Researcher: The target is a cadherin domain of human protocadherin-10: QLHYTVQEEQEHGTFVGNIAEDLGLDITKLSARGFQTVPNSRTPYLDLNLETGVLYVNEKIDREQICKQSPSCVLHLEVFLENPLELFQVEIEVLDINDNPPSF

The starting binder is a nanobody: EVQLVESGGGLVQPGGSLTLSCAASGFIDNINLDAWYRQAPGKKRELVAGVLGDGITRYMDSVKGRFTISRDNAKNSVYLQMNSLRAEDTAVYYCAALILIRPYHNEWYWGQGTLVTVSS

Predicted starting complex, target first:
């Protein structure tokens, strides 16, 4: 199981994590293994680059809209691989804009 | 509360067939994935077959062409037809469901398992 964090309201293309690298996968064989996500939303806030294994922000995440007033906002993605057949769960914690430390 | 109950396991000779069933009860909405896993003694649990909510199926290599997963939505049931069984298929088989509670939020539900033994 993988765990990442992402701040809400980040722009398209913001890096979240490299799923393939963190699973120890050979990126030259991702296509042959059918590397893909299980669909879980009509609004694809997160997207996976199937050639590199990079998970990134596709649309700005409005934490209030998707998690409402919950103090914890965790999104789930499932990733399929074949040869061998495997399913991995990825958790992405969406941080409130006020939860991030200042950057320099 | 969702409950999954497997049935159909048993002793079978090599080359034989079995049908495993998984009956789901309770409040069930938005099933994202139905799956069969198996675990042989001393080995890790492995994904055998899955069927996505849109009907797309996936199989582990060693069972392709021999096993078929299917779903009957009217009965809230998932089946695994196992043909041409081999000794290596001996394991406890678990049915599992990944249920989409809300966008990007899935929960896993597991049955208690049913034993399949393939031996002469």
């Amino acid at each position: 199981q993988l765990h990442y964090t992402v701040q809400e309201e980040q722009e398209h293309g913001t890096f979240v994590g490299n799923i393939a690298e963190d699973l120890g996968l050979d990126i030259t064989k991702l296509s042959a293994r059918g590397f893909q996500t299980v669909p879980n939303s009509r609004t694809p806030y997160l997207d996976l680059n199937l050639e590199t294994g990079v998970l990134y922000v596709n649309e700005k995440i409005d934490r209030e809209q998707i998690c409402k007033q919950s103090p914890s906002c965790v999104l789930h993605l499932e990733v399929f691989l074949e040869n061998p057949l495997e399913l991995f769960q990825v958790e992405i914690e969406v941080l409130d804009i006020n939860d991030n430390p200042p950057s320099f | 509360e969702v409950q999954l109950v497997e049935s159909g396991g048993g002793l079978v000779q090599p080359g034989g067939s079995l049908t495993l069933s998984c009956a789901a009860s309770g409040f069930i909405d938005n099933i994202n994935l139905d799956a069969w896993y198996r675990q042989a003694p001393g080995k890790k649990r492995e994904l055998v077959a899955g069927v996505l909510g849109d009907g797309i199926t996936r199989y582990m290599d060693s069972v392709k062409g021999r096993f078929t997963i299917s779903r009957d939505n009217a009965k809230n049931s998932v089946y695994l037809q196992m043909n041409s069984l081999r000794a290596e298929d001996t394991a406890v088989y678990y049915c599992a469901a990944l249920i989409l509670i809300r966008p990007y939020h899935n929960e896993w539900y597991w049955g208690q398992g049913t034993l399949v033994t393939v031996s002469s």

Where do they meet?

Modeller: The site spans the target's strand residues Val74 to Glu78, Phe80, Leu87 and Gln89, the loop from Val38 to Tyr45, and loop residues Glu82 and Leu85. The nanobody uses all three CDRs and some framework. Numbering is sequential along each chain. Every structure and change in binding described here is predicted, not measured.

Researcher: Imagine a candidate that differs from the start only by W108I. How does its affinity compare?

Modeller: It is predicted to be higher, so this becomes the template for further substitutions. In CDR3, Trp108 rests against target Leu87, whereas the smaller isoleucine meets Gln89. Contacts elsewhere also rearrange, so the benefit may not be purely local.

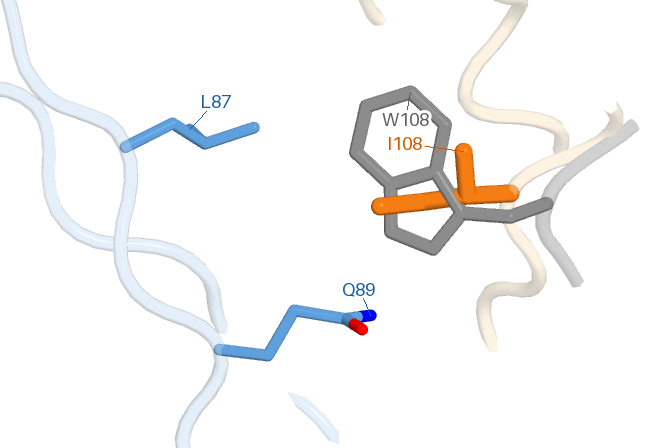
W108I near target Leu87 and Gln89, with the old side chain gray, the new one orange and target residues blue. Here and below, any dashes link polar atoms that lie close in one sampled model; the description keeps to bonds found in a majority of the models.

Researcher: Does the H105V candidate hold the target more tightly?

Modeller: In the predictions, yes, and it becomes the template. CDR3 gives up histidine's hydrogen bond and packing with target His76, and valine settles against Val74, a plausible hydrophobic match. Binder Asn106 gains a backbone hydrogen bond to target Gln89, while binder Ile108 loses its packing there.

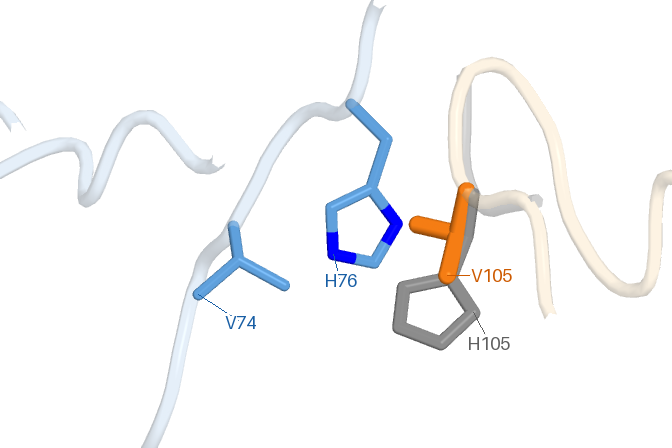
H105V with target Val74 and His76.

Researcher: Would you expect Y104H to loosen the hold?

Modeller: Yes, the modelled hold loosens, so Tyr104 stays in CDR3. Histidine keeps the contacts with target Thr43, Pro44, Tyr45 and Leu75 and the backbone pairing with His76, even adding a hydrogen bond to Thr43. The contacts don't explain the loss, though the larger ring may fill the space better.

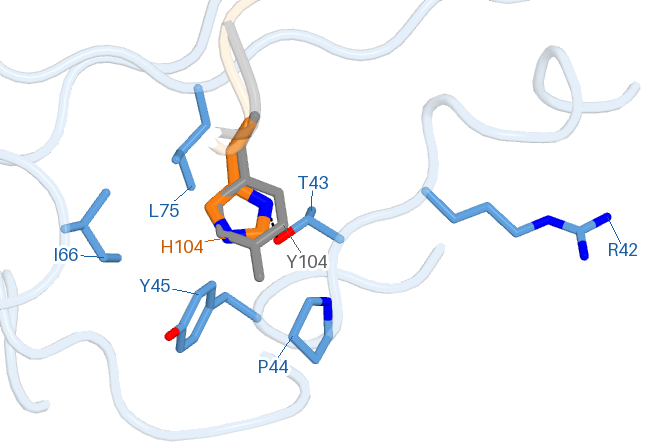
Y104H with target Thr43, Pro44, Tyr45 and Leu75.

Researcher: Characterise the binding outcome of L52D.

Modeller: Predicted binding is about unchanged, and the template keeps leucine. This CDR2 residue touches target Pro39 and Phe80, while aspartate reaches only Pro39. Binder Arg58 also trades its salt bridge with target Glu82 for a hydrogen bond to Gln36, perhaps partly compensating.

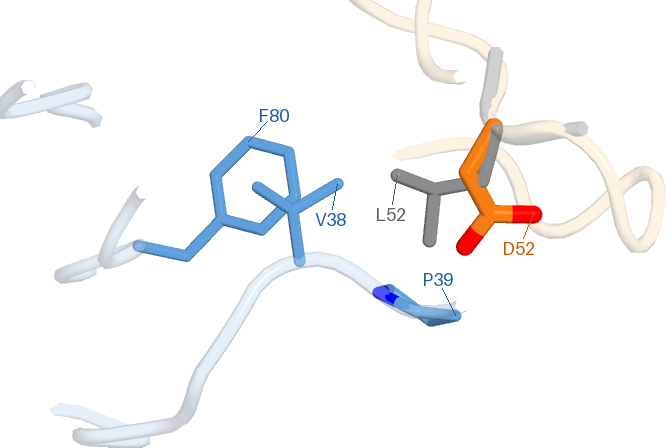
L52D with target Val38, Pro39 and Phe80.

Researcher: So if I introduce N106L, does binding go down?

Modeller: Yes, it is predicted to drop sharply, so Asn106 stays. This CDR3 asparagine lies against target Glu78 and hydrogen-bonds to it, while its backbone bonds to His76 and Gln89. Leucine's side chain cannot hydrogen-bond, a likely cost, but the candidate has no reliable binding arrangement to inspect.

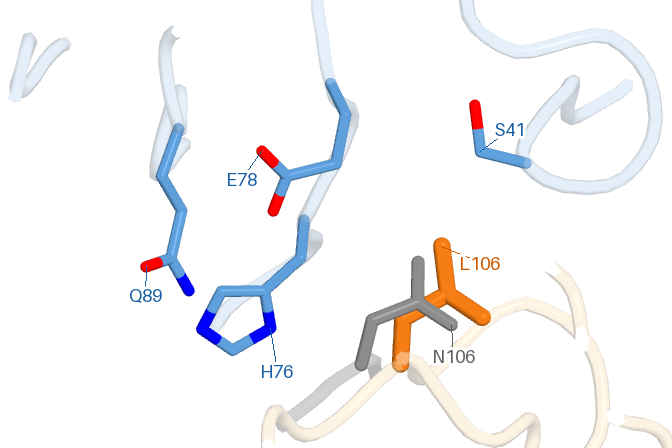
N106L with target Ser41, His76, Glu78 and Gln89.

Researcher: Is L33D+Y104F expected to keep, gain or lose binding?

Modeller: It is expected to lose binding, and neither substitution is kept. In CDR1, Leu33 covers target Phe80 and Leu87; aspartate instead puts negative charge near Glu78. Binder Phe104 still meets target Thr43 to Tyr45 but loses Leu75 and the backbone pairing with His76. The nanobody shifts, and its Asn106 lets go of target Glu78. Either substitution could be responsible.

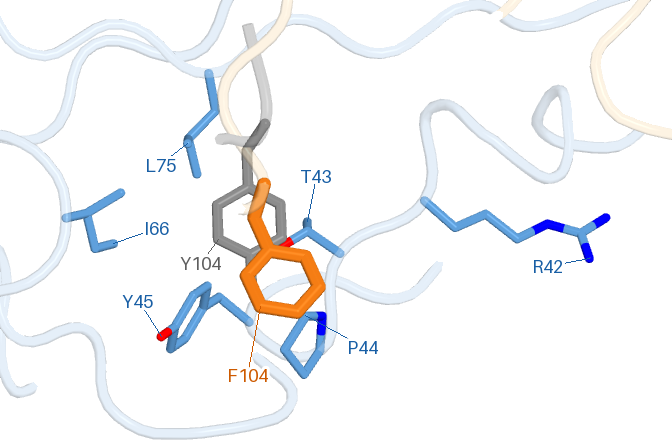
Y104F with target Thr43, Pro44, Tyr45 and Leu75.

Researcher: Suppose only L98N separates a candidate from the template. How do their affinities compare?

Modeller: The candidate's computed affinity is far lower, and it is set aside. Leu98 in CDR3 leans on target Glu78, presumably along its nonpolar stem. A polar amide may suit that spot poorly, though the complex is too uncertain to show new contacts.

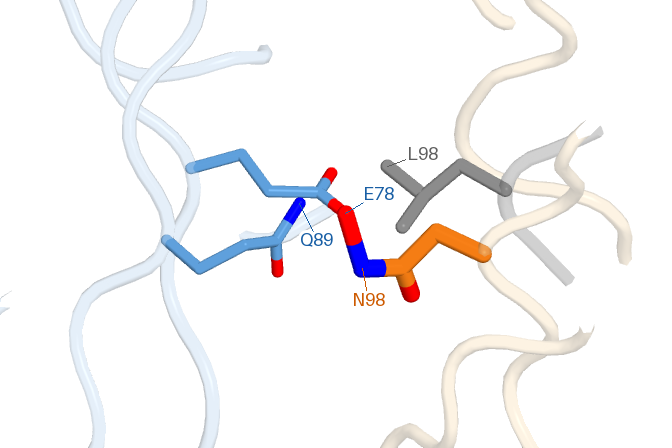
L98N with target Glu78 and Gln89.

Researcher: Does R58D give a tighter grip?

Modeller: Seemingly not; the predicted grip loosens, so Arg58 remains in CDR2. Arginine forms a salt bridge with target Glu82 and touches Leu85. Aspartate contacts both, plus Phe80, but sets acid beside acid, and that repulsion probably outweighs the added packing.

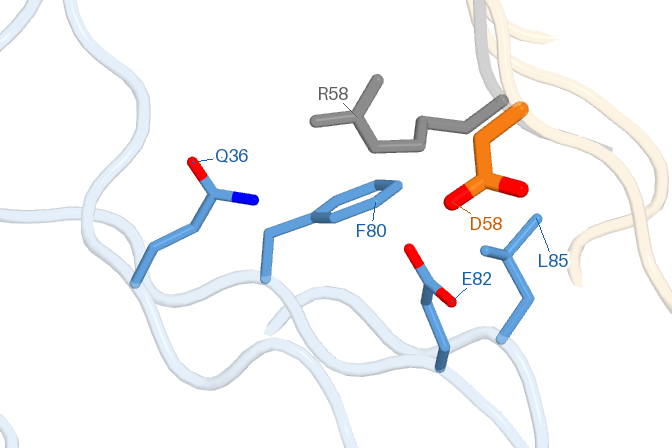
R58D with target Gln36, Phe80, Glu82 and Leu85.

Researcher: Would R58G+N106Q weaken the hold?

Modeller: Yes, greatly in the predictions, so the template stands. Glycine removes the side chain that pairs with target Glu82, and glutamine lengthens the one that bonds to Glu78. No dependable pose emerges, and the two effects cannot be separated.

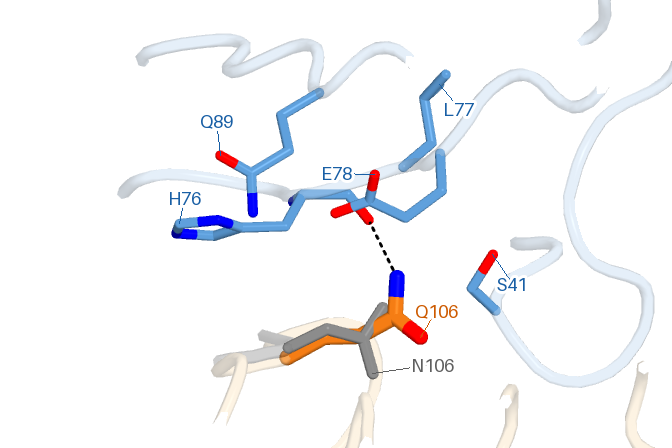
N106Q with target Ser41, His76, Glu78 and Gln89.

Researcher: How would you describe the outcome of L98Y?

Modeller: Modelled binding is badly impaired, so Leu98 stays. Tyrosine keeps the contact with target Glu78 and adds Leu87, while binder Asn106 loses its backbone bond to target Gln89. That hardly explains so large a loss. Together with L98N, it suggests that both size and polarity matter here.

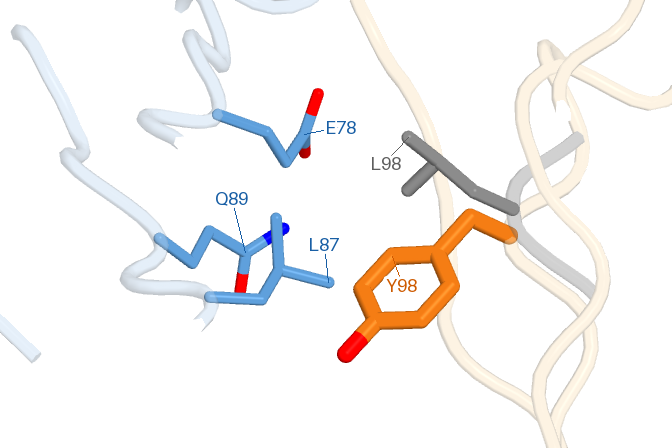
L98Y with target Glu78, Leu87 and Gln89.

Researcher: If I introduce G53H, does binding fall?

Modeller: No, it is predicted to hold steady, and the template keeps glycine. Gly53 in CDR2 only grazes target Asn40, whereas histidine lies against it and forms a hydrogen bond. Such a bond may do little more than replace one to water.

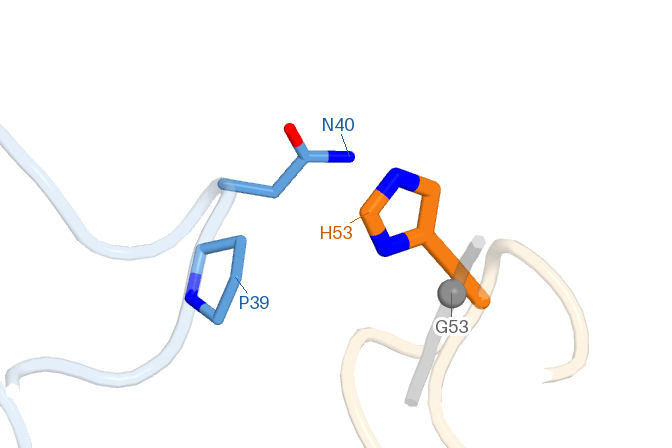
G53H with target Pro39 and Asn40.

Researcher: Should I expect I101P to keep, gain or lose binding?

Modeller: Expect a large loss, so Ile101 stays. Neither residue makes lasting contact with the target. Proline restricts the backbone and may distort CDR3, which would fit binder Tyr104 losing target Leu75 and binder Asn106 losing its bond to target Gln89.

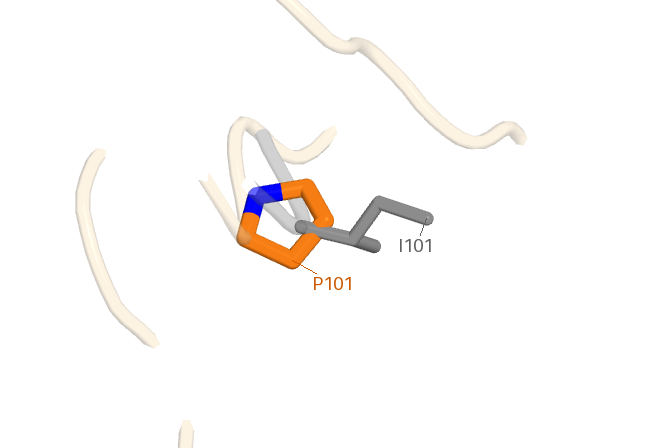
I101P, with no target residue near enough to draw.

Researcher: Picture the template with just L52F. What happens to affinity?

Modeller: Predicted affinity rises, and this becomes the template. Phenylalanine keeps leucine's contacts with target Pro39 and Phe80 and adds Val38. Since aspartate is tolerated here, leucine may contribute little, while the broader ring seems to cover enough of this hydrophobic patch to matter.

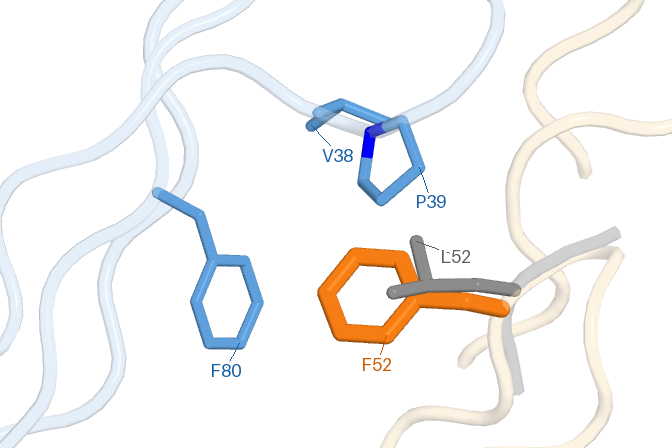
L52F with target Val38, Pro39 and Phe80.

Researcher: Does N32L+L100R hold on more tightly?

Modeller: As modelled, yes, and both enter the template. In CDR1, Leu32 extends asparagine's contact with target Asn40 to Ser41. In CDR3, Leu100 has no stable partner, whereas arginine hydrogen-bonds to the backbone of target Asn40. Binder Asn106 also gains a bond to target Ser41's backbone and packing against His76. The credit belongs to the pair.

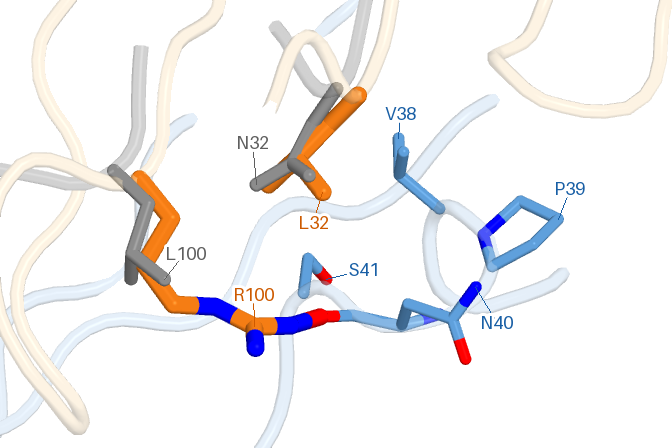
N32L+L100R with target Val38, Pro39, Asn40 and Ser41.

Researcher: Would you expect L32Q to loosen the grip?

Modeller: Yes, the computed grip loosens, so Leu32 stays. Glutamine touches target Asn40 but not Ser41. Binder Leu33 also loses target Phe80, binder Leu98 loses target Val38, and binder Asn106 loses its bond to target Ser41. Leucine may therefore help seat its neighbours.

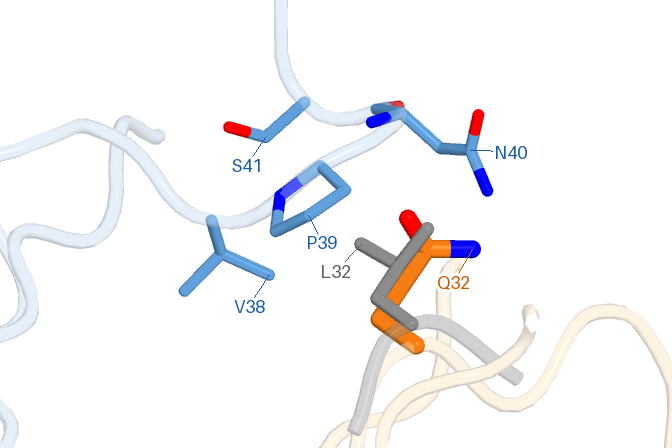
L32Q with target Val38, Pro39, Asn40 and Ser41.

Researcher: Characterise the outcome of I108L.

Modeller: Predicted binding is essentially unchanged, and Ile108 is retained. In the template, isoleucine only brushes target Leu87 and Gln89. Leucine sits more fully against both without evident benefit, suggesting that either aliphatic shape serves.

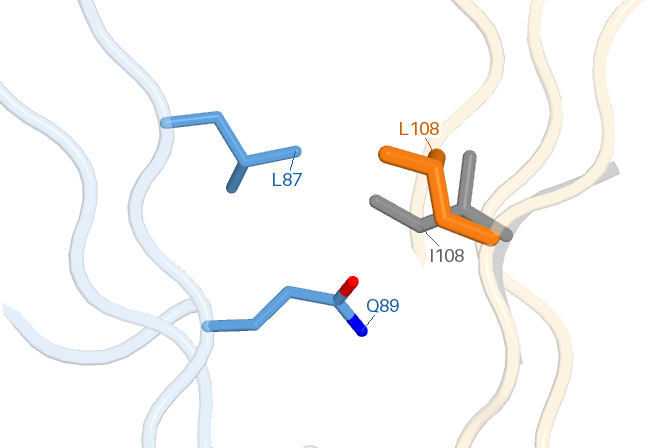
I108L with target Leu87 and Gln89.

Researcher: Which candidate is best overall?

Modeller: The one carrying N32L+L52F+L100R+H105V+W108I. It is predicted to bind far better than the start, with a confidently modelled interface. Its sequence is: EVQLVESGGGLVQPGGSLTLSCAASGFIDNILLDAWYRQAPGKKRELVAGVFGDGITRYMDSVKGRFTISRDNAKNSVYLQMNSLRAEDTAVYYCAALIRIRPYVNEIYWGQGTLVTVSS

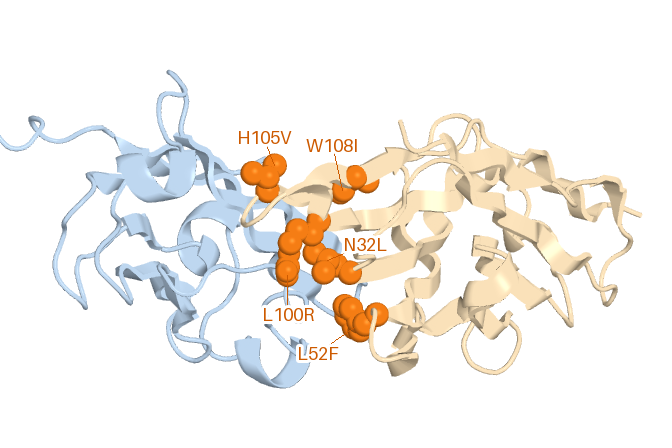
The whole final complex, target pale blue and binder pale orange, with side chains that differ from the start as orange spheres.

Researcher: What does this target want from a binder?

Modeller: The predictions favor a CDR3 that pairs its backbone with target His76. Binder Tyr104 lies against target Thr43 to Tyr45, Ile66 and Leu75, while the binder's short, polar Asn106 and aliphatic Leu98 meet target Glu78. Valine is preferred to histidine at binder position 105, and a medium aliphatic residue suits 108.

Around that core, they favor hydrophobic cover for target Phe80 and its neighbours from binder Leu33, Leu47 and an aromatic Phe52. Binder Arg58 supplies positive charge opposite target Glu82, and binder Leu32 and Arg100 together engage the target's Asn40 loop.

In the binder, they disfavor aspartate at 58, asparagine or tyrosine at 98, proline at 101, histidine at 104, leucine at 106 and glutamine at 32, along with the pairs L33D+Y104F and R58G+N106Q. An added contact alone is no assurance of better predicted binding.